The target is a HypC/HybG/HupF family chaperone from Planctomycetota, or possibly one domain of it, a kind of protein that helps assemble hydrogenases. The site considered here spans helices, strands and a loop, and the binder is a nanobody of 125 residues.

Target sequence: MCLAIPGRVVRWIERESPFCEAEIQFFEVYRKCNMSCVPEAEEGDYVIVHAGVAISKVDTAIAEQLLIEISSSDVWDELHGSEA

Starting nanobody: QVQLQESGGGLVQPGGSLRLSCAASGLTRIIFVMGWFRQAPGKEREFVAMIEWRGGGTDYADSVKGRFTISRDNGKNTVYLQMDSLKPEDTAVYYCAAIYLPGGSPRDEENYRSWGQGTQVTVSS

This is the structural model for those sequences.
Amino acid sequence: MCLAIPGRVVRWIERESPFCEAEIQFFEVYRKCNMSCVPEAEEGDYVIVHAGVAISKVDTAIAEQLLIEISSSDVWDELHGSEA
Amino acid sequence: QVQLQESGGGLVQPGGSLRLSCAASGLTRIIFVMGWFRQAPGKEREFVAMIEWRGGGTDYADSVKGRFTISRDNGKNTVYLQMDSLKPEDTAVYYCAAIYLPGGSPRDEENYRSWGQGTQVTVSS
């Protein structure tokens, strides 16, 4: 199962290649993610993240729909960090 | 979706107290923030209070700070607004509402995706 997790760019940590990194908010959970694939992203943008890498920007409608979809799956438990 | 139902409104004397309840049902795990707004006759709807669904952080409008307390029952999908020292100016229809995605200010009603039908609070002088 390949699921992309929606998150909001809270702040850039490093914008210069090759160490592109930002803090991403996944609901109430915060994680640092690689941003090399989305160097154009701005704080407040939504991105989809897989395996710690932000792979594309998405709009808020898509982010909300993905949130709904993952809310009923094992991905939800993984997102909240403690893994049930 | 998330459905919201307010209760606990009514008629009360100035200086009195009421507790409003907002019961959430449906896909409640996606709720990020719950907020209370109110609308008095002839006025725009205004922010009253908010609580983070899981984190418990709160914020209040200046006009109610120190008199109103928002809380959440962890065992139930219910948010409460305890209203003390009520004034005639608090007379309004009170609405609860929910935010799903972080990012926007909880004080801005435009960020709330689900709304209840409202409950009337009347403080008679």
């Amino acid at each position: 199962m390949c699921l992309a997790i929606p998150g909001r760019v809270v702040r850039w940590i490093e914008r210069e290649s090759p160490f592109c990194e930002a803090e991403i908010q996944f609901f109430e959970v915060y994680r640092k993610c690689n941003m090399s694939c989305v160097p154009e992203a701005e704080e407040g943008d939504y991105v989809i993240v897989h395996a710690g890498v932000a792979i594309s920007k998405v709009d808020t409608a898509i982010a909300e729909q993905l949130l709904i979809e993952i809310s009923s799956s094992d991905v939800w438990d993984e997102l909240h960090g403690s893994e049930a | 979706q998330v459905q919201l139902q307010e209760s606990g409104g009514g008629l009360v004397q100035p200086g009195g107290s009421l507790r409003l309840s907002c019961a959430a049902s449906g896909l409640t795990r996606i709720i990020f923030v719950m907020g209370w707004f109110r609308q008095a006759p002839g006025k725009e709807r205004e922010f009253v209070a908010m609580i983070e669904w899981r984190g418990g952080g709160t914020d209040y409008a200046d006009s109610v700070k120190g008199r109103f307390t928002i809380s959440r029952d962890n065992g139930k999908n219910t948010v409460y607004l305890q209203m003390d020292s009520l004034k005639p100016e608090d007379t309004a229809v009170y609405y609860c509402a929910a935010i799903y995605l972080p990012g926007g200010s909880p004080r801005d009603e435009e960020n709330y995706r689900s709304w209840g039908q409202g409950t009337q609070v009347t403080v008679s002088s």

Residues are numbered sequentially along each chain, not by an antibody scheme. All structures and binding outcomes here are computed, and none has been measured. The starting design, which the modelling cannot place reliably on the target, is our first running best.

Is complex formation favoured or disfavoured by G103H? Prediction: disfavoured. This edit puts an imidazole ring on a flexible glycine position in the binder's CDR3. Neither version has a dependable placement, so contacts cannot explain the decline.

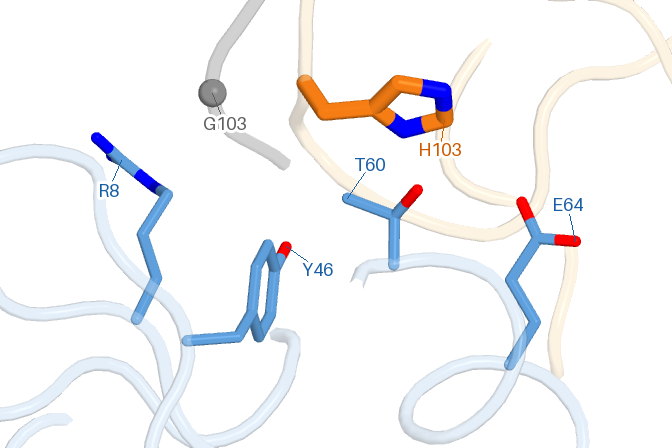
G103H near the target's Arg8, Tyr46, Thr60 and Glu64, with the old residue in gray, the new in orange and target residues in blue. Only one of the repeated predictions is pictured each time, with dashes for its possible hydrogen bonds; a bond that most other predictions lack is treated as absent in the text.

Does T28V+R29K+Y100L weaken or strengthen binding? Prediction: it weakens it. CDR1 loses a hydroxyl and trades arginine for lysine, while CDR3 loses an aromatic ring. The complex remains uncertain, and no single edit can be blamed.

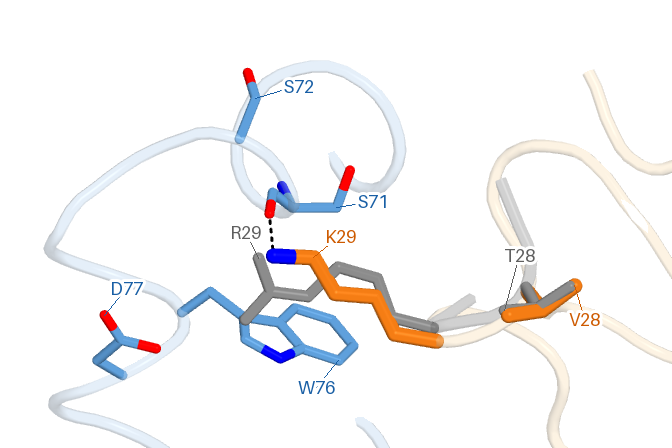
T28V and R29K with the target's Ser71, Ser72, Trp76 and Asp77.

Is the R29W variant going to bind the target worse? Prediction: yes, worse. A bulky indole replaces the flexible, positive side chain in CDR1. Again there is no trustworthy binding geometry to tell us why.

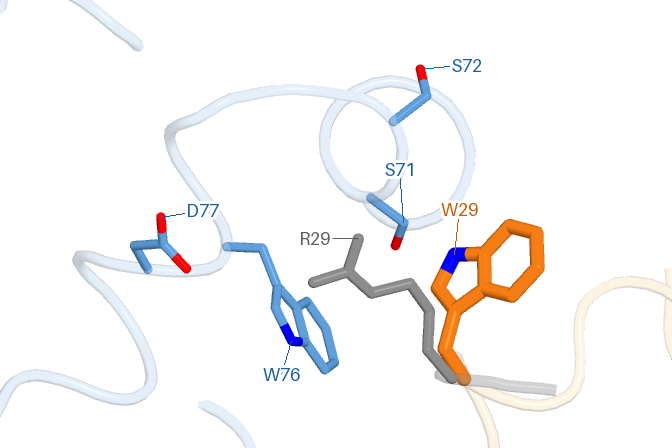
R29W with the target's Ser71, Ser72, Trp76 and Asp77.

With G104L, is binding tightened or loosened? Prediction: tightened, by the look of it. The nanobody now settles into a credible position, with Leu104 in CDR3 just grazing the target's Tyr46. So light a touch hardly explains the gain, and replacing glycine may also help by restricting the loop's shape. G104L is carried forward in the new running best.

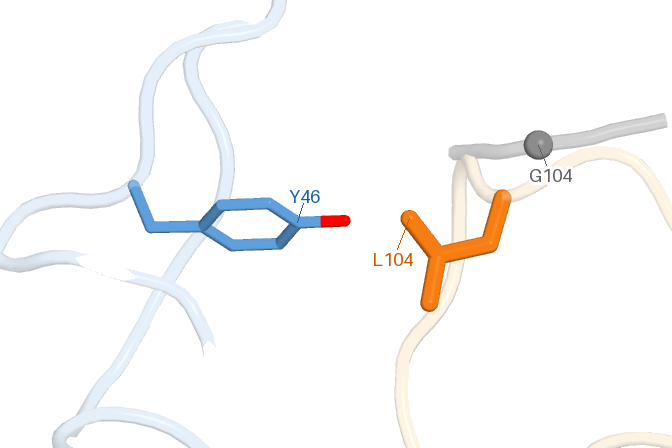
G104L beside the target's Tyr46.

Does R29F+F32W+L104M undermine what the running best already does well? Prediction: yes, it undermines it. The binder's Arg29 lies against the target's Ser71 and Trp76, hydrogen-bonds to the Ser71 backbone and forms a salt bridge with Asp77. Phenylalanine keeps only the Trp76 contact, and the binder's Ile30 loses its own hold on that ring.

Trp32 retains Phe32's contact with the target's Phe27 and adds Glu28, while Met104 meets the target's Thr60 instead of Tyr46. The lost polar bonds are a plausible cause, though these edits are not separated.

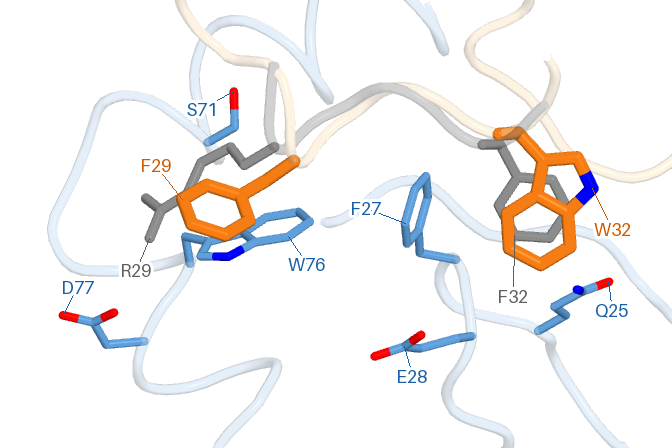
R29F and F32W with the target's Gln25, Phe27, Glu28, Ser71, Trp76 and Asp77.

Is complex formation favoured or disfavoured by R54F? Prediction: strongly disfavoured. In CDR2, Arg54 rests on the target's Phe27 and Glu28 and pairs its charge with that glutamate. With phenylalanine, the binder no longer docks convincingly. Removing the positive charge, with nothing else in the loop changed, seems costly beside this acidic residue.

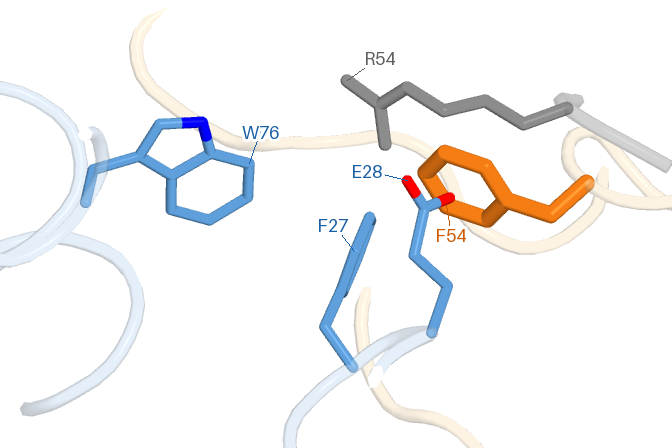
R54F, overlaid on the earlier design's pose, with the target's Phe27, Glu28 and Trp76.

Does G103E weaken or strengthen binding? Prediction: it weakens it greatly. The binder's Gly103 skims the target's Arg8 and Tyr46. We might hope for glutamate to pair with that arginine, but the defined binding position disappears. As histidine also fares poorly here, the loop may need glycine's small size or backbone freedom.

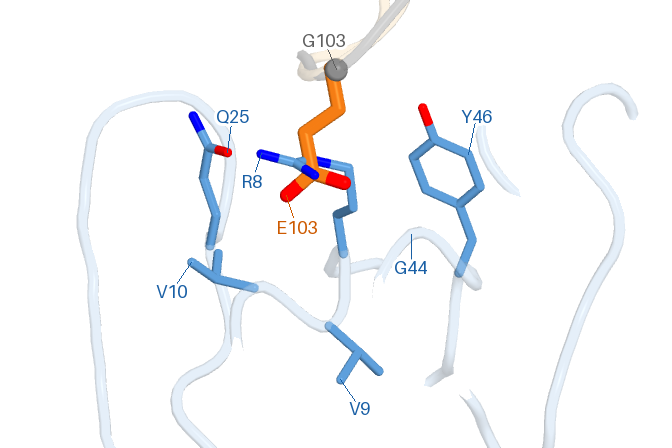
G103E, overlaid on the earlier design's pose, with the target's Arg8, Gln25 and Tyr46.

Is the P102Y variant going to bind the target worse? Prediction: yes, much worse. Pro102 in CDR3 sits against the target's Gln25, and its backbone hydrogen-bonds to the target's Tyr46. The tyrosine variant cannot be placed with confidence. Proline's compact ring restricts the backbone and probably holds it in shape for that bond.

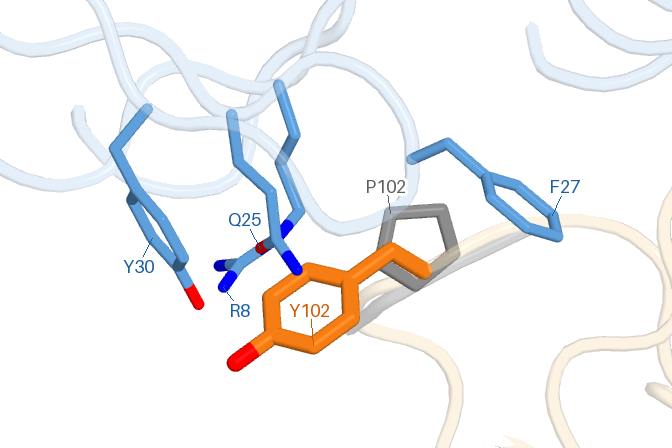
P102Y, overlaid on the earlier design's pose, with the target's Arg8, Gln25, Phe27 and Tyr30.

With L27I+R54M+G103N, is binding tightened or loosened? Prediction: loosened a great deal, it seems. The binder's Leu27, in CDR1, lightly touches the target's Ile68 and Ser71, and isoleucine shifts its branch point. Methionine cannot make Arg54's salt bridge to the target's Glu28, and asparagine displaces the CDR3 glycine. No reliable complex remains, and any of these edits could contribute.

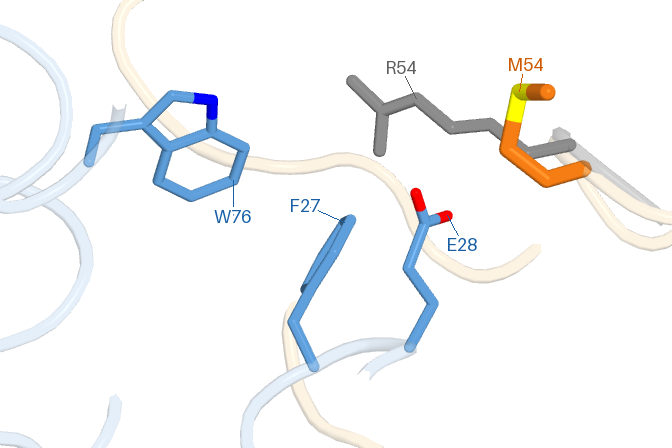
R54M, overlaid on the earlier design's pose, with the target's Phe27, Glu28 and Trp76.

Does Y100R undermine what the running best already does well? Prediction: yes, severely. Tyr100 in CDR3 leans on the target's helical Glu64. Arginine offers the complementary charge, yet the binder's position becomes uncertain. The broad ring apparently supplies a fit that charge alone cannot replace.

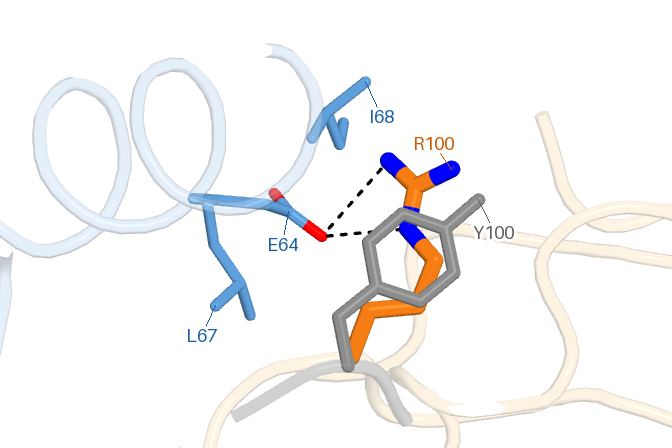
Y100R with the target's Glu64, Leu67 and Ile68.

Is complex formation favoured or disfavoured by R29S? Prediction: heavily disfavoured. Serine is probably too short to reproduce Arg29's contacts with the target's Ser71 and Trp76, and it has no charge for Asp77. The model loses its settled arrangement. Since the bulky tryptophan also does poorly, arginine's combination of reach and hydrogen bonding seems to count for more than size.

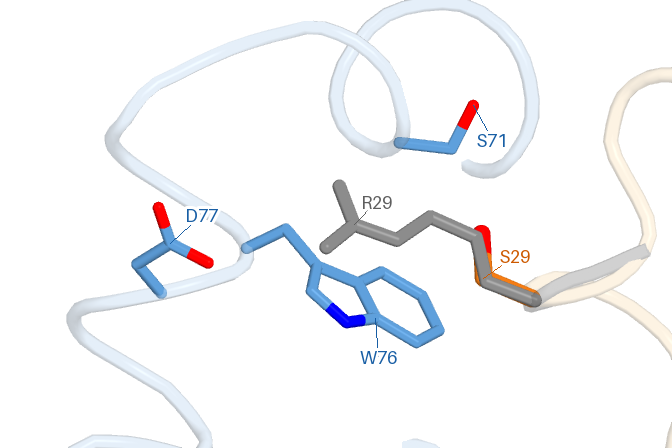
R29S, overlaid on the earlier design's pose, with the target's Ser71, Trp76 and Asp77.

Does R29D+Y100D+P102L weaken or strengthen binding? Prediction: it weakens it sharply. Aspartates now occupy the positions that face the target's Asp77 and Glu64, inviting repulsion, while leucine removes the rigid proline beside the target's Gln25. No dependable docking survives, and we cannot divide the loss among the edits.

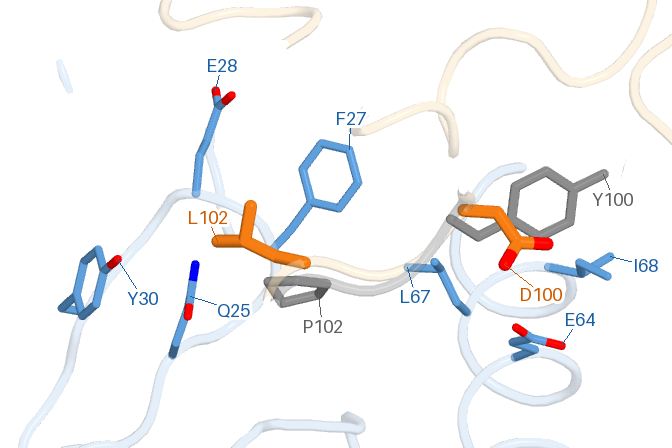
Y100D and P102L, overlaid on the earlier design's pose, with the target's Gln25, Phe27, Glu64, Leu67 and Ile68.

Is the R54Q variant going to bind the target worse? Prediction: yes, far worse. Glutamine can donate hydrogen bonds, but it is shorter than arginine and cannot form the salt bridge to the target's Glu28. The binder again lacks a clear placement, suggesting that polarity alone does not make up for lost charge in CDR2.

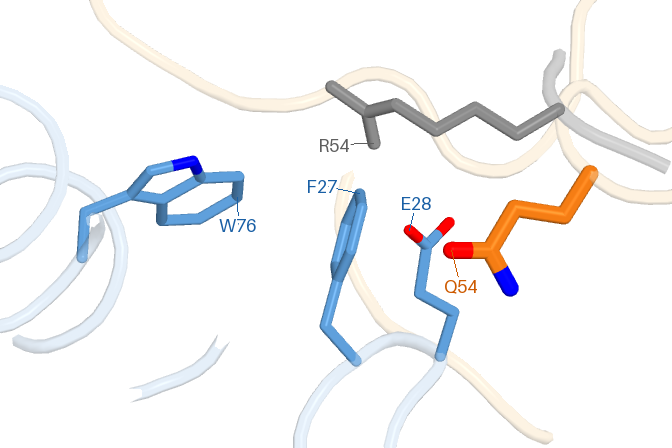
R54Q, overlaid on the earlier design's pose, with the target's Phe27, Glu28 and Trp76.

With L27Q+P102Q+G103D, is binding tightened or loosened? Prediction: markedly loosened, by the look of it. A polar amide replaces the leucine near the target's Ile68, and CDR3 loses both the proline and the glycine next to the target's Tyr46. The complex is no longer well defined. That fits a need for the Pro102–Gly103 pair, although no edit is isolated here.

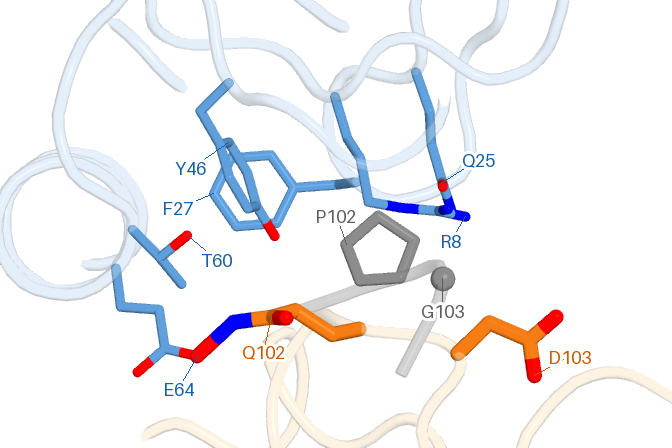
P102Q and G103D with the target's Arg8, Gln25, Phe27, Tyr46, Thr60 and Glu64.

Does W53R+R54F+G57S undermine what the running best already does well? Prediction: no, it builds on it substantially. In CDR2, Trp53 has no steady contact with the target, whereas Arg53 brushes the target's Phe27. Phe54 lies against the target's Phe27 and Glu28, without arginine's salt bridge. Ser57, like the glycine before it, makes no lasting contact.

Elsewhere, the binder's Phe32 gains contact with the target's Glu28 and its Pro102 with the target's Phe27, while Arg29 gives up its salt bridge to the target's Asp77. Packing around the target's loop thus grows even as charge pairs are lost.

Recall that R54F alone is predicted to be very damaging, so one or both companion edits change its effect. Perhaps Arg53 restores positive charge near the target's Glu28, or Ser57 steadies CDR2, but neither is tried alone. All three edits are carried forward in the new running best.

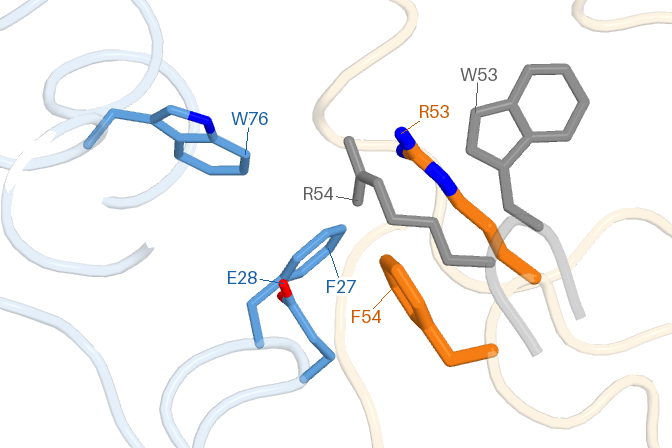
W53R and R54F with the target's Phe27, Glu28 and Trp76.

Is complex formation favoured or disfavoured by L27I+R29L+Y100D? Prediction: strongly disfavoured. Isoleucine reshapes the binder's Leu27, which now rests on the target's Ile68. Leucine cannot supply Arg29's hydrogen bond to the backbone of the target's Ser71, and Asp100 brings negative charge toward the target's Glu64. The variant has no secure placement, possibly because several contacts along the helical surface suffer together.

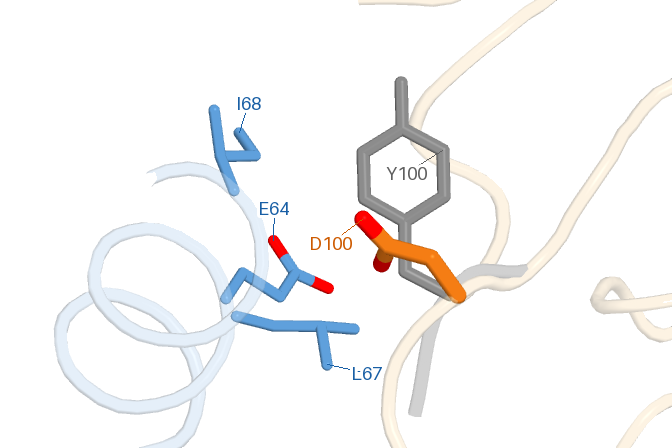
Y100D, overlaid on the earlier design's pose, with the target's Glu64, Leu67 and Ile68.

Does F32W weaken or strengthen binding? Prediction: neither; it is about steady. Tryptophan in CDR1 meets the target's Phe27 and Glu28 just as phenylalanine does, and the binder's Tyr100 picks up a contact with the target's Ile68 without clear benefit. Either aromatic ring seems to suit this spot. The running best keeps Phe32.

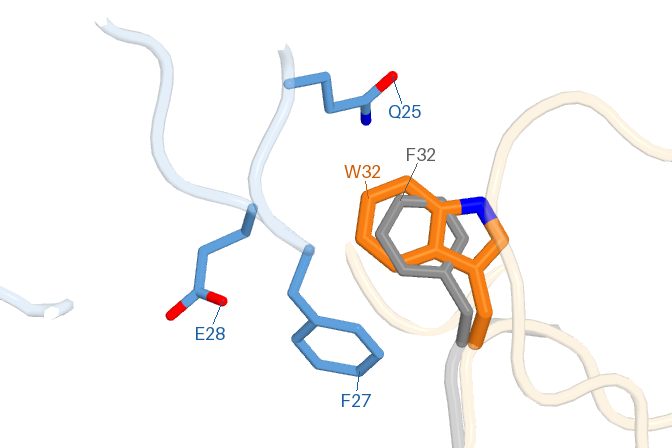
F32W with the target's Gln25, Phe27 and Glu28.

The overall best design carries W53R+R54F+G57S+G104L. It is predicted to bind far better than the start, and its modelled interface is moderately confident.

Final nanobody: QVQLQESGGGLVQPGGSLRLSCAASGLTRIIFVMGWFRQAPGKEREFVAMIERFGGSTDYADSVKGRFTISRDNGKNTVYLQMDSLKPEDTAVYYCAAIYLPGLSPRDEENYRSWGQGTQVTVSS

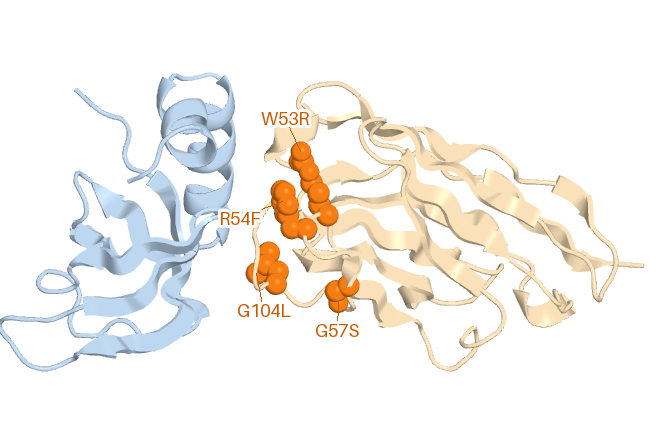
The whole final complex, with the target in pale blue, the binder in pale orange and side chains that differ from the start as orange spheres.

So what does this target want from a binder? At its Phe27–Glu28 loop, the predictions favour aromatic packing from the binder's Phe32 or Trp32 and from Phe54, the latter only in the company of Arg53 and Ser57. Without those companions, they favour arginine at 54.

Along the target's helices, they favour the binder's Arg29, which is long enough to lie against Ser71 and Trp76 and can hydrogen-bond to the Ser71 backbone. The binder's nonpolar Leu27 and Ile30 cover the target's Ile68 and Leu67, while its aromatic Tyr100 and positive Arg113 engage the target's Glu64.

Around the target's Tyr46, they favour a CDR3 with a rigid Pro102 making a backbone hydrogen bond, a small Gly103 and a hydrophobic Leu104. The binder's Leu101, never varied, bridges from that tyrosine to the target's Thr60, Ala63 and Glu64.

The predictions argue against replacing the binder's Arg29, Tyr100, Pro102 or Gly103, and against leaving both 53 and 54 without a positive charge. Acids facing the target's Glu64 or Asp77 also look unfavourable, though they appear only in combined edits.